A binder for this site on the DUF6848 domain-containing protein from Eubacteriales had to cover a largely helical surface where aromatic and aliphatic side chains lay among serines, lysines and a glutamate. The chemical problem was to bury the greasy parts without stranding polar groups away from water or a partner.

The target sequence was: MEDKSKEKSLKVEELKKKYGKLYEIKTEIEPRGEYETVAMLFYFKKPKTSSFNRYIRDMSKDSIRAMNNFVRDNIIEEQLEEIESQLEKYPALGLGVGEKLLSMLGLPKTTNFKLL

The starting design, a 74-residue minibinder, was: SAKEALEEYIERAREKVEKGEEVPPGILTFFAVAYKHSKELAREFAEKMREILPPDSPRLRLVDFFARIFLAQN

Folding the sequences together gives this model.
Amino acid sequence: MEDKSKEKSLKVEELKKKYGKLYEIKTEIEPRGEYETVAMLFYFKKPKTSSFNRYIRDMSKDSIRAMNNFVRDNIIEEQLEEIESQLEKYPALGLGVGEKLLSMLGLPKTTNFKLL
Amino acid sequence: SAKEALEEYIERAREKVEKGEEVPPGILTFFAVAYKHSKELAREFAEKMREILPPDSPRLRLVDFFARIFLAQN
């Protein structure tokens, strides 16, 4: 019998049934002037090509808004209200989370990249 | 100015790496700021990040990827 961490496993398995593959992103935020960190855990859908292309198109205009929109596009519905609240509290949150999500999409390695 | 903002980010990033810490979030935002100013400034920013970041850093891979998209890799 599988008794360990049933509540956590069941929640994740339900989300996987609904969304398919999930991207789990853990992040830590240091509140302004505080010594303790706030840890957060967010789940994302696989970004559609249209969401990725929107980010590329918009990032040179307003890169903060472009990344926040990319995050909003791709977070699971169950966490949208939570992440909107946290984005208001922590202006850098979207940049960190969105950059992590982008890095998980299988971008080309830089091992053969020549210096620009 | 854009150049002052980029220099500030670069110095903070250098300090973080020297301490063994992750660079501040927003590396793609600062790349975009550089690019909006000029392709040359964006190229210089990417070069600075390559000097600062570990060779296999996920953050460096992001900057290099977007540099390829926006700078044509001449």
């Amino acid at each position: 019998m599988e008794d360990k961490s049933k509540e956590k496993s069941l929640k994740v398995e339900e989300l996987k049934k609904k969304y398919g593959k999930l991207y789990e992103i853990k992040t830590e935020i240091e509140p302004r002037g505080e010594y303790e960190t706030v840890a957060m855990l967010f789940y994302f859908k696989k970004p559609k090509t249209s969401s990725f292309n929107r980010y590329i198109r918009d990032m040179s205009k307003d890169s903060i808004r472009a990344m926040n929109n990319f995050v909003r596009d791709n977070i699971i519905e169950e966490q949208l209200e939570e992440i909107e609240s946290q984005l208001e509290k922590y202006p850098a949150l979207g940049l960190g989370v969105g950059e992590k999500l982008l890095s998980m999409l299988g971008l080309p390695k830089t091992t053969n990249f020549k210096l620009l | 100015s854009a150049k002052e903002a980029l220099e500030e980010y670069i110095e903070r990033a250098r300090e973080k790496v020297e301490k063994g810490e992750e660079v501040p979030p927003g590396i793609l935002t600062f790349f975009a700021v550089a690019y909006k100013h000029s392709k040359e400034l964006a190229r210089e920013f990417a070069e600075k990040m390559r000097e600062i970041l570990p060779p296999d850093s996920p953050r460096l891979r992001l900057v290099d990827f977007f540099a390829r998209i926006f700078l044509a890799q001449n």

All structures and outcomes here were computed by a prediction model, and real binding may differ.

The binder presented mainly its second and fourth helices. Backbone groups at its Gly26, Ile27 and Leu28 hydrogen-bonded to the target's Glu99, while its Leu62, Phe65, Phe66, Ile69 and Phe70 covered hydrophobic surface. Each variant was compared with the best design up to that point, the parent.

The first substitution, Phe31→Leu in the binder's second helix, replaced a ring that only grazed the target's Met59. Adding it was predicted to make binding tighter, and it was carried forward. The leucine made no lasting contact with the target, so the interface offered no explanation for the gain.

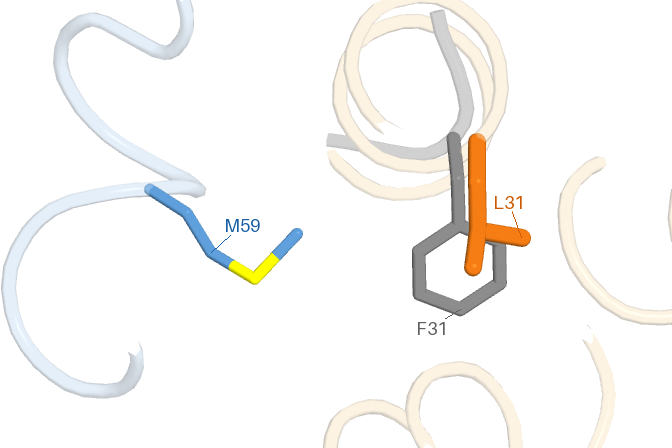
Phe31→Leu beside the target's Met59, with the old side chain in gray, the new one in orange and target residues in blue. Each close-up shows one of several predicted models, with close polar atoms joined by dashes; some don't hold up in repeat predictions, and the text doesn't count them.

Pro58→Leu changed a fourth-helix residue that brushed the target's Ser103. Swapping in leucine was expected to leave a weaker binder. The new side chain did rest against Ser103, but a hydrophobic contact with a small polar residue perhaps repaid little of the cost of removing the proline.

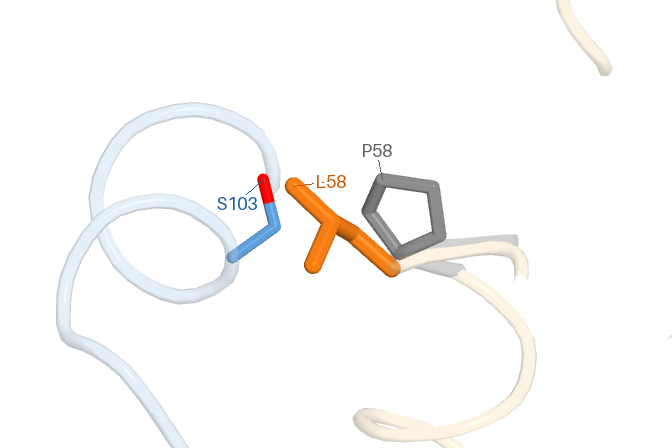
Pro58→Leu with the target's Ser103.

Phe66→Trp enlarged a fourth-helix ring seated against the target's Tyr55, Ile56 and Met59. Modelled engagement of the target waned sharply. The indole reached the same residues, but the binder's Phe70 lost Met59, suggesting that the extra bulk disturbed the neighbouring packing.

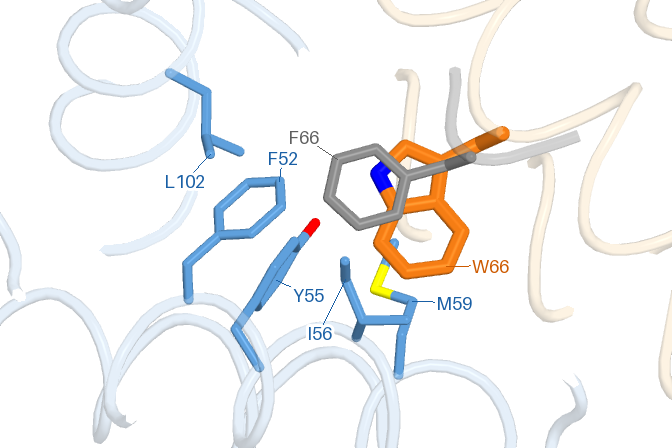
Phe66→Trp among the target's Phe52, Tyr55, Ile56, Met59 and Leu102.

Leu62→Gln put an amide where the fourth helix met the target's Leu102, Ser103 and Leu107. With this substitution, the complex was predicted to be far less stable. The variant could not be placed reliably on the target, so its contacts were unknown. A polar group would plausibly be costly to bury against those leucines.

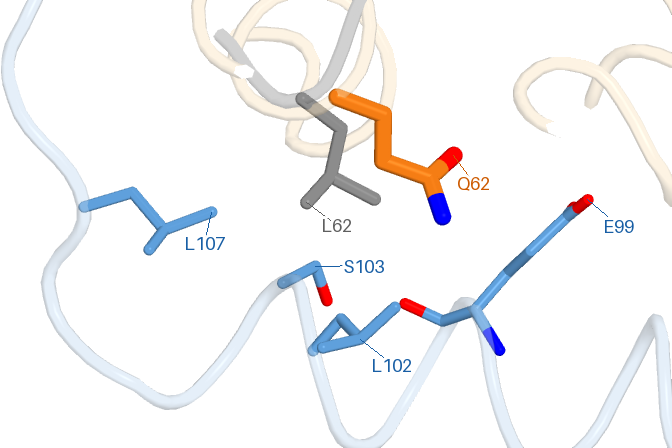
Leu62→Gln, overlaid on the parent's pose, with the target's Glu99, Leu102, Ser103 and Leu107.

Glu22→Lys reversed the charge of a binder loop residue in glancing contact with the target's Lys100. The variant was computed to be a worse binder than the parent. The new lysine found no stable partner, and repulsion from Lys100 was a likely reason.

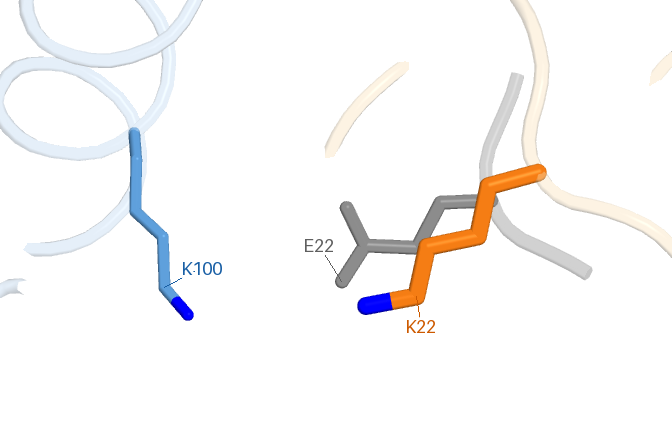
Glu22→Lys near the target's Lys100.

Leu28→Val shortened a second-helix residue that lay against the target's Tyr55 and Glu99. When it was introduced, predicted binding weakened. Valine kept the contact and backbone hydrogen bond with Glu99 but no longer reached Tyr55. The binder's Thr29 also lost its hydrogen bond to Ser63, while its Leu62 and Phe70 parted from Leu107 and Ser60, respectively. Leucine's hydrophobic reach apparently helped seat both helices.

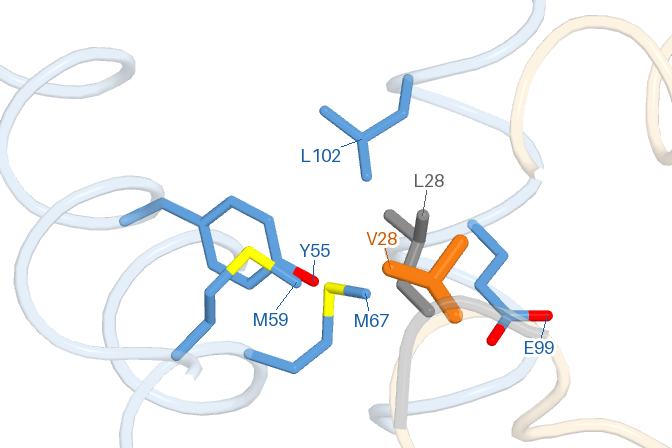
Leu28→Val with the target's Tyr55, Met59, Met67, Glu99 and Leu102.

Tyr35→Thr removed a ring farther along the second helix that leaned on the target's Ser60. The substitution was expected to loosen binding. Threonine made no persistent contact, probably because it was too short to span the gap.

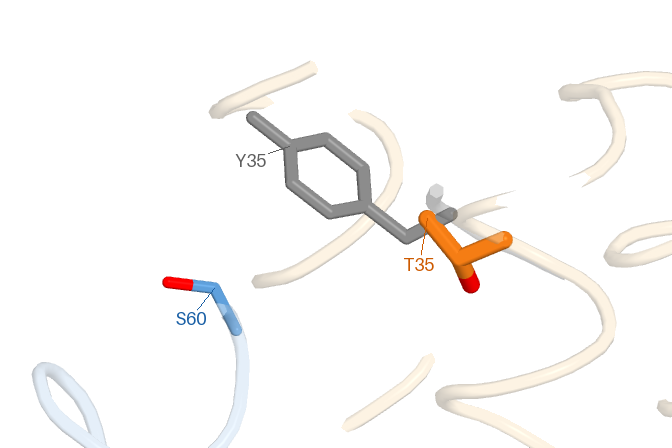
Tyr35→Thr opposite the target's Ser60.

Phe66→Ala cut the ring facing the target's Tyr55, Ile56 and Met59 down to a methyl group. It left a much weaker binder in the prediction. Alanine held none of those contacts, and the binder's Leu62 came away from Ser103 and Leu107. The ring seemed both to fill hydrophobic space and to steady its helix on the target.

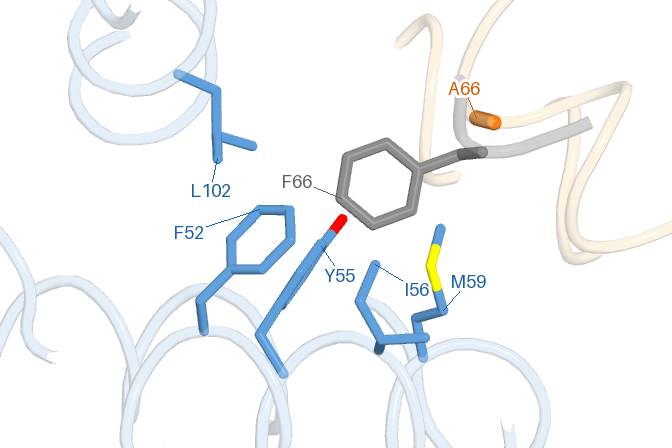
Phe66→Ala among the target's Phe52, Tyr55, Ile56, Met59 and Leu102.

Arg59→Tyr replaced a fourth-helix arginine that had formed a salt bridge with the target's Glu99 in the starting design but only skimmed Glu99, Lys100 and Ser103 in the parent. Predicted engagement intensified, and this variant became the parent. Tyrosine settled against Glu99 and Ser103, and the binder's Phe65 gained contact with Ile56. A flat ring probably covered this surface better than a flexible chain, while also removing positive charge near Lys100.

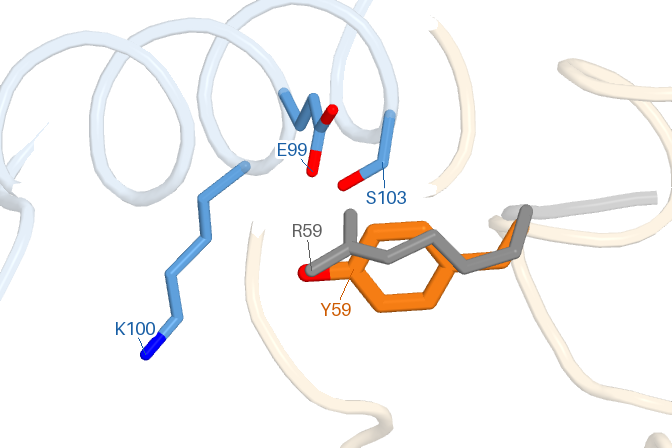
The binder's Arg59→Tyr with the target's Glu99, Lys100 and Ser103.

Thr29→His altered a second-helix residue that touched the target's Ser63 and hydrogen-bonded to it. With histidine there, the complex was expected to be far more stable, and the substitution joined the parent. The hydrogen bond survived, the imidazole reached the target's Ile64 and Leu95, and the binder's Ala32 came into contact with Met59. Histidine appeared to suit the mixed chemistry here, satisfying a hydroxyl while its ring covered aliphatic neighbours.

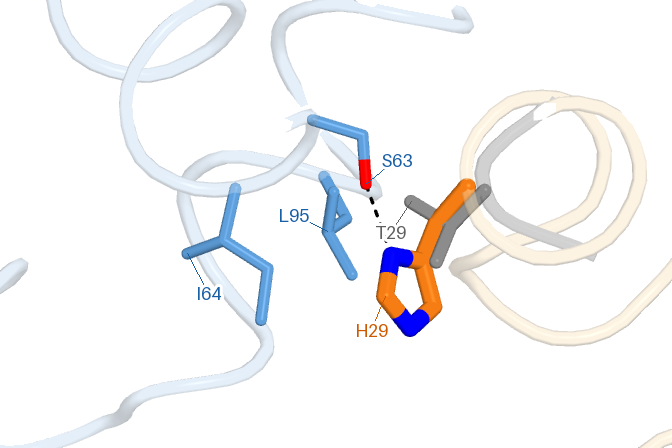
Thr29→His with the target's Ser63, Ile64 and Leu95.

Ile27→Arg changed a residue at the start of the second helix that lay against the target's Glu99 and bonded to it through the backbone. The variant was modelled as a worse binder than the parent. Arginine kept the backbone bond and formed a salt bridge with Glu99, but the binder's Glu22 lost the one it had by then made with Lys100. The binder's Leu62 and Phe65 also left Leu107 and Pro108, respectively. The new ion pair seemingly did not make up for the lost packing.

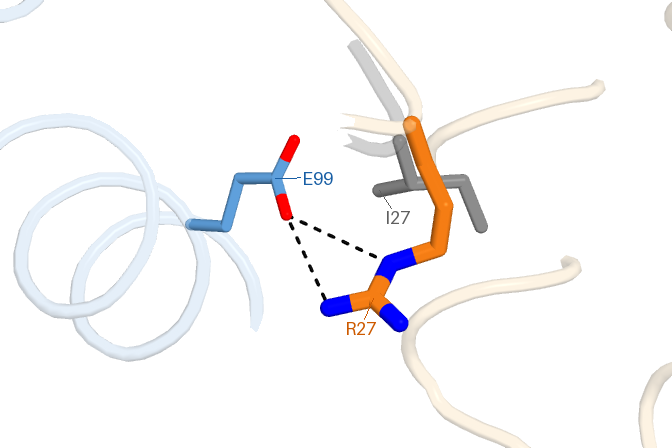
Ile27→Arg beside the target's Glu99.

Phe66→Tyr added a hydroxyl to the ring, which in this parent touched the target's Phe52 as well as Tyr55, Ile56 and Met59. Computed binding weakened. Tyrosine retained Tyr55 and Met59 but lost Phe52 and Ile56, and the binder's Ala32 slipped off Met59. The site probably had little room for even a small polar extension.

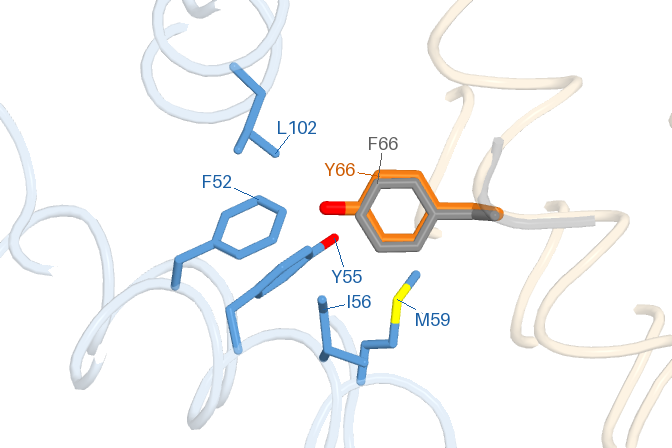
Phe66→Tyr among the target's Phe52, Tyr55, Ile56, Met59 and Leu102.

Glu22→Ser removed the loop carboxylate paired with the target's Lys100. It was predicted to make little difference to binding, and the parent kept its glutamate. Serine had no regular contact with the target, so the salt bridge was apparently worth little. Given the earlier lysine variant, avoiding a positive charge here seemed to matter more than supplying a negative one.

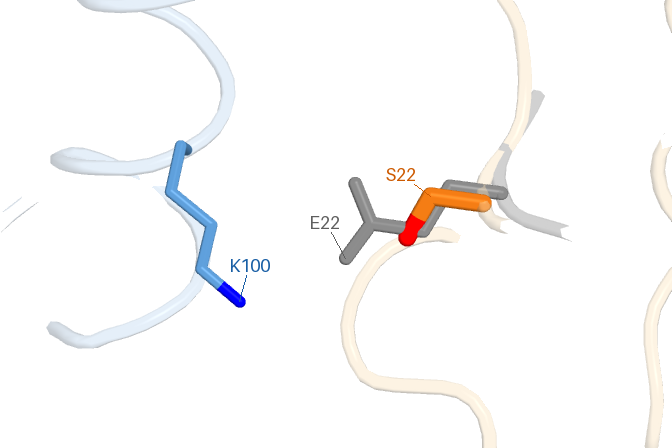
Glu22→Ser near the target's Lys100.

Leu28→Gln made the side chain against the target's Tyr55 and Glu99 polar. The swap was expected to leave a far weaker binder. Glutamine kept the backbone bond to Glu99, hydrogen-bonded to Tyr55 and the Ser63 backbone, and touched Ser63, Met67 and Glu99. The binder's Phe66 also gained Leu102, but its Ile27, Ala32 and Tyr35 lost their packing against Glu99, Met59 and Ser60, respectively. The amide may have shifted the helix to satisfy its bonds, at the expense of the surrounding fit.

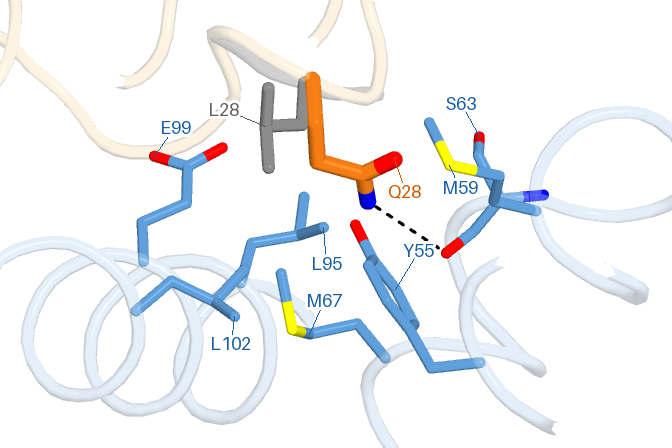
Leu28→Gln with the target's Tyr55, Met59, Ser63, Met67, Leu95, Glu99 and Leu102.

Ala32→Ile enlarged a small second-helix residue resting on the target's Met59. Modelled engagement persisted essentially unchanged, and alanine was retained. Isoleucine touched both Met59 and Ser63, the binder's Glu22 drew against Lys100, and its His29 gained a backbone bond to Glu99. Meanwhile its Lys36 switched its hydrogen bond from the Lys61 backbone to that of Ser60, and its Tyr35 and Leu62 lost Ser60 and Leu107, respectively. Gains and losses presumably cancelled.

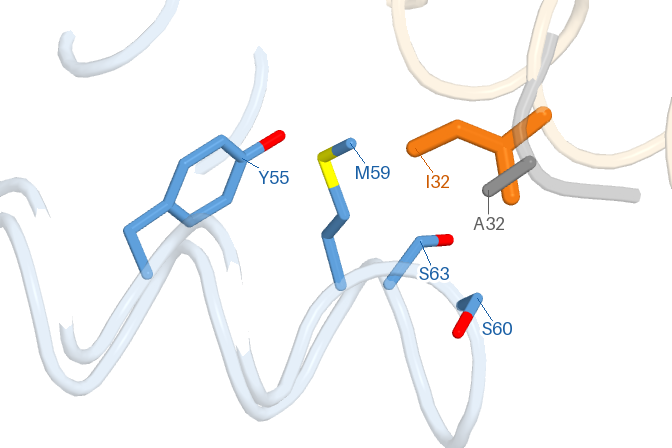
Ala32→Ile with the target's Tyr55, Met59, Ser60 and Ser63.

Phe66→Lys placed a flexible, charged chain against the target's Phe52, Tyr55, Ile56 and Met59. The resulting complex was predicted to be much less stable. Lysine hydrogen-bonded to Tyr55 and touched Met59, and the binder's Lys36 gained a bond to the Ser60 backbone. However, the binder's Leu28, Tyr35 and Leu62 separated from Tyr55, Ser60 and Leu107, respectively. As with the other replacements here, the likely cause was a poorer match in shape and polarity than phenylalanine offered.

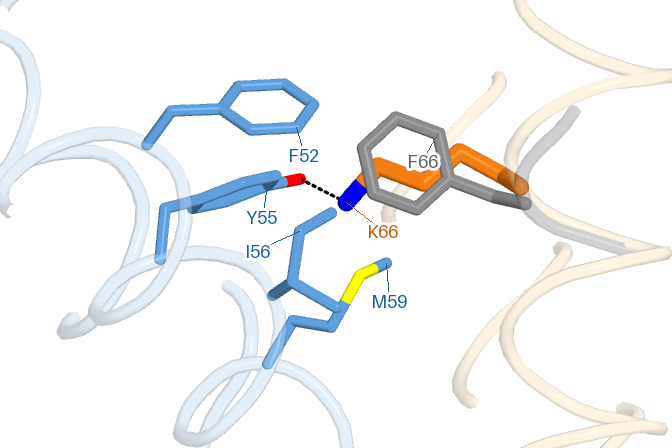
Phe66→Lys among the target's Phe52, Tyr55, Ile56 and Met59.

The best design overall combined Phe31→Leu, Arg59→Tyr and Thr29→His. It was predicted to bind far better than the starting design, with a confidently modelled interface.

Its sequence was: SAKEALEEYIERAREKVEKGEEVPPGILHFLAVAYKHSKELAREFAEKMREILPPDSPYLRLVDFFARIFLAQN

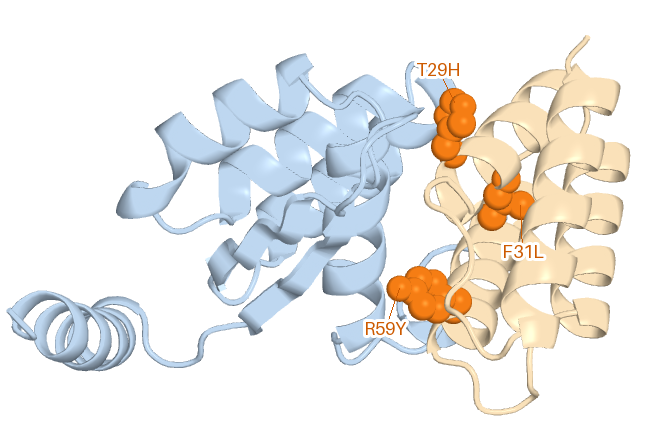
The final complex, with the target in pale blue, the binder in pale orange and the side chains that differ from the start as orange spheres.

The predictions favored a closely fitted hydrophobic core: phenylalanine at binder position 66 against the target's Phe52, Tyr55, Ile56 and Met59, leucine at 62 against Leu102 and Leu107, and leucine at 28 reaching Tyr55. The binder's Phe65, Ile69 and Phe70 extended that core, and its backbone at 26 to 28 held the target's Glu99, though neither feature was tested directly.

Around the core, they favored rings with some polarity: histidine at binder position 29 for the target's Ser63, Ile64 and Leu95, tyrosine at 59 over Glu99 and Ser103, and tyrosine at 35 against Ser60. Leucine was preferred to phenylalanine at 31, proline to leucine at 58, and either alanine or isoleucine served at 32. The things to avoid were polar or ill-sized side chains in the core, positive charge at 22 or 27 near the target's Glu99 and Lys100, and new hydrogen bonds or salt bridges that came at the cost of neighbouring packing.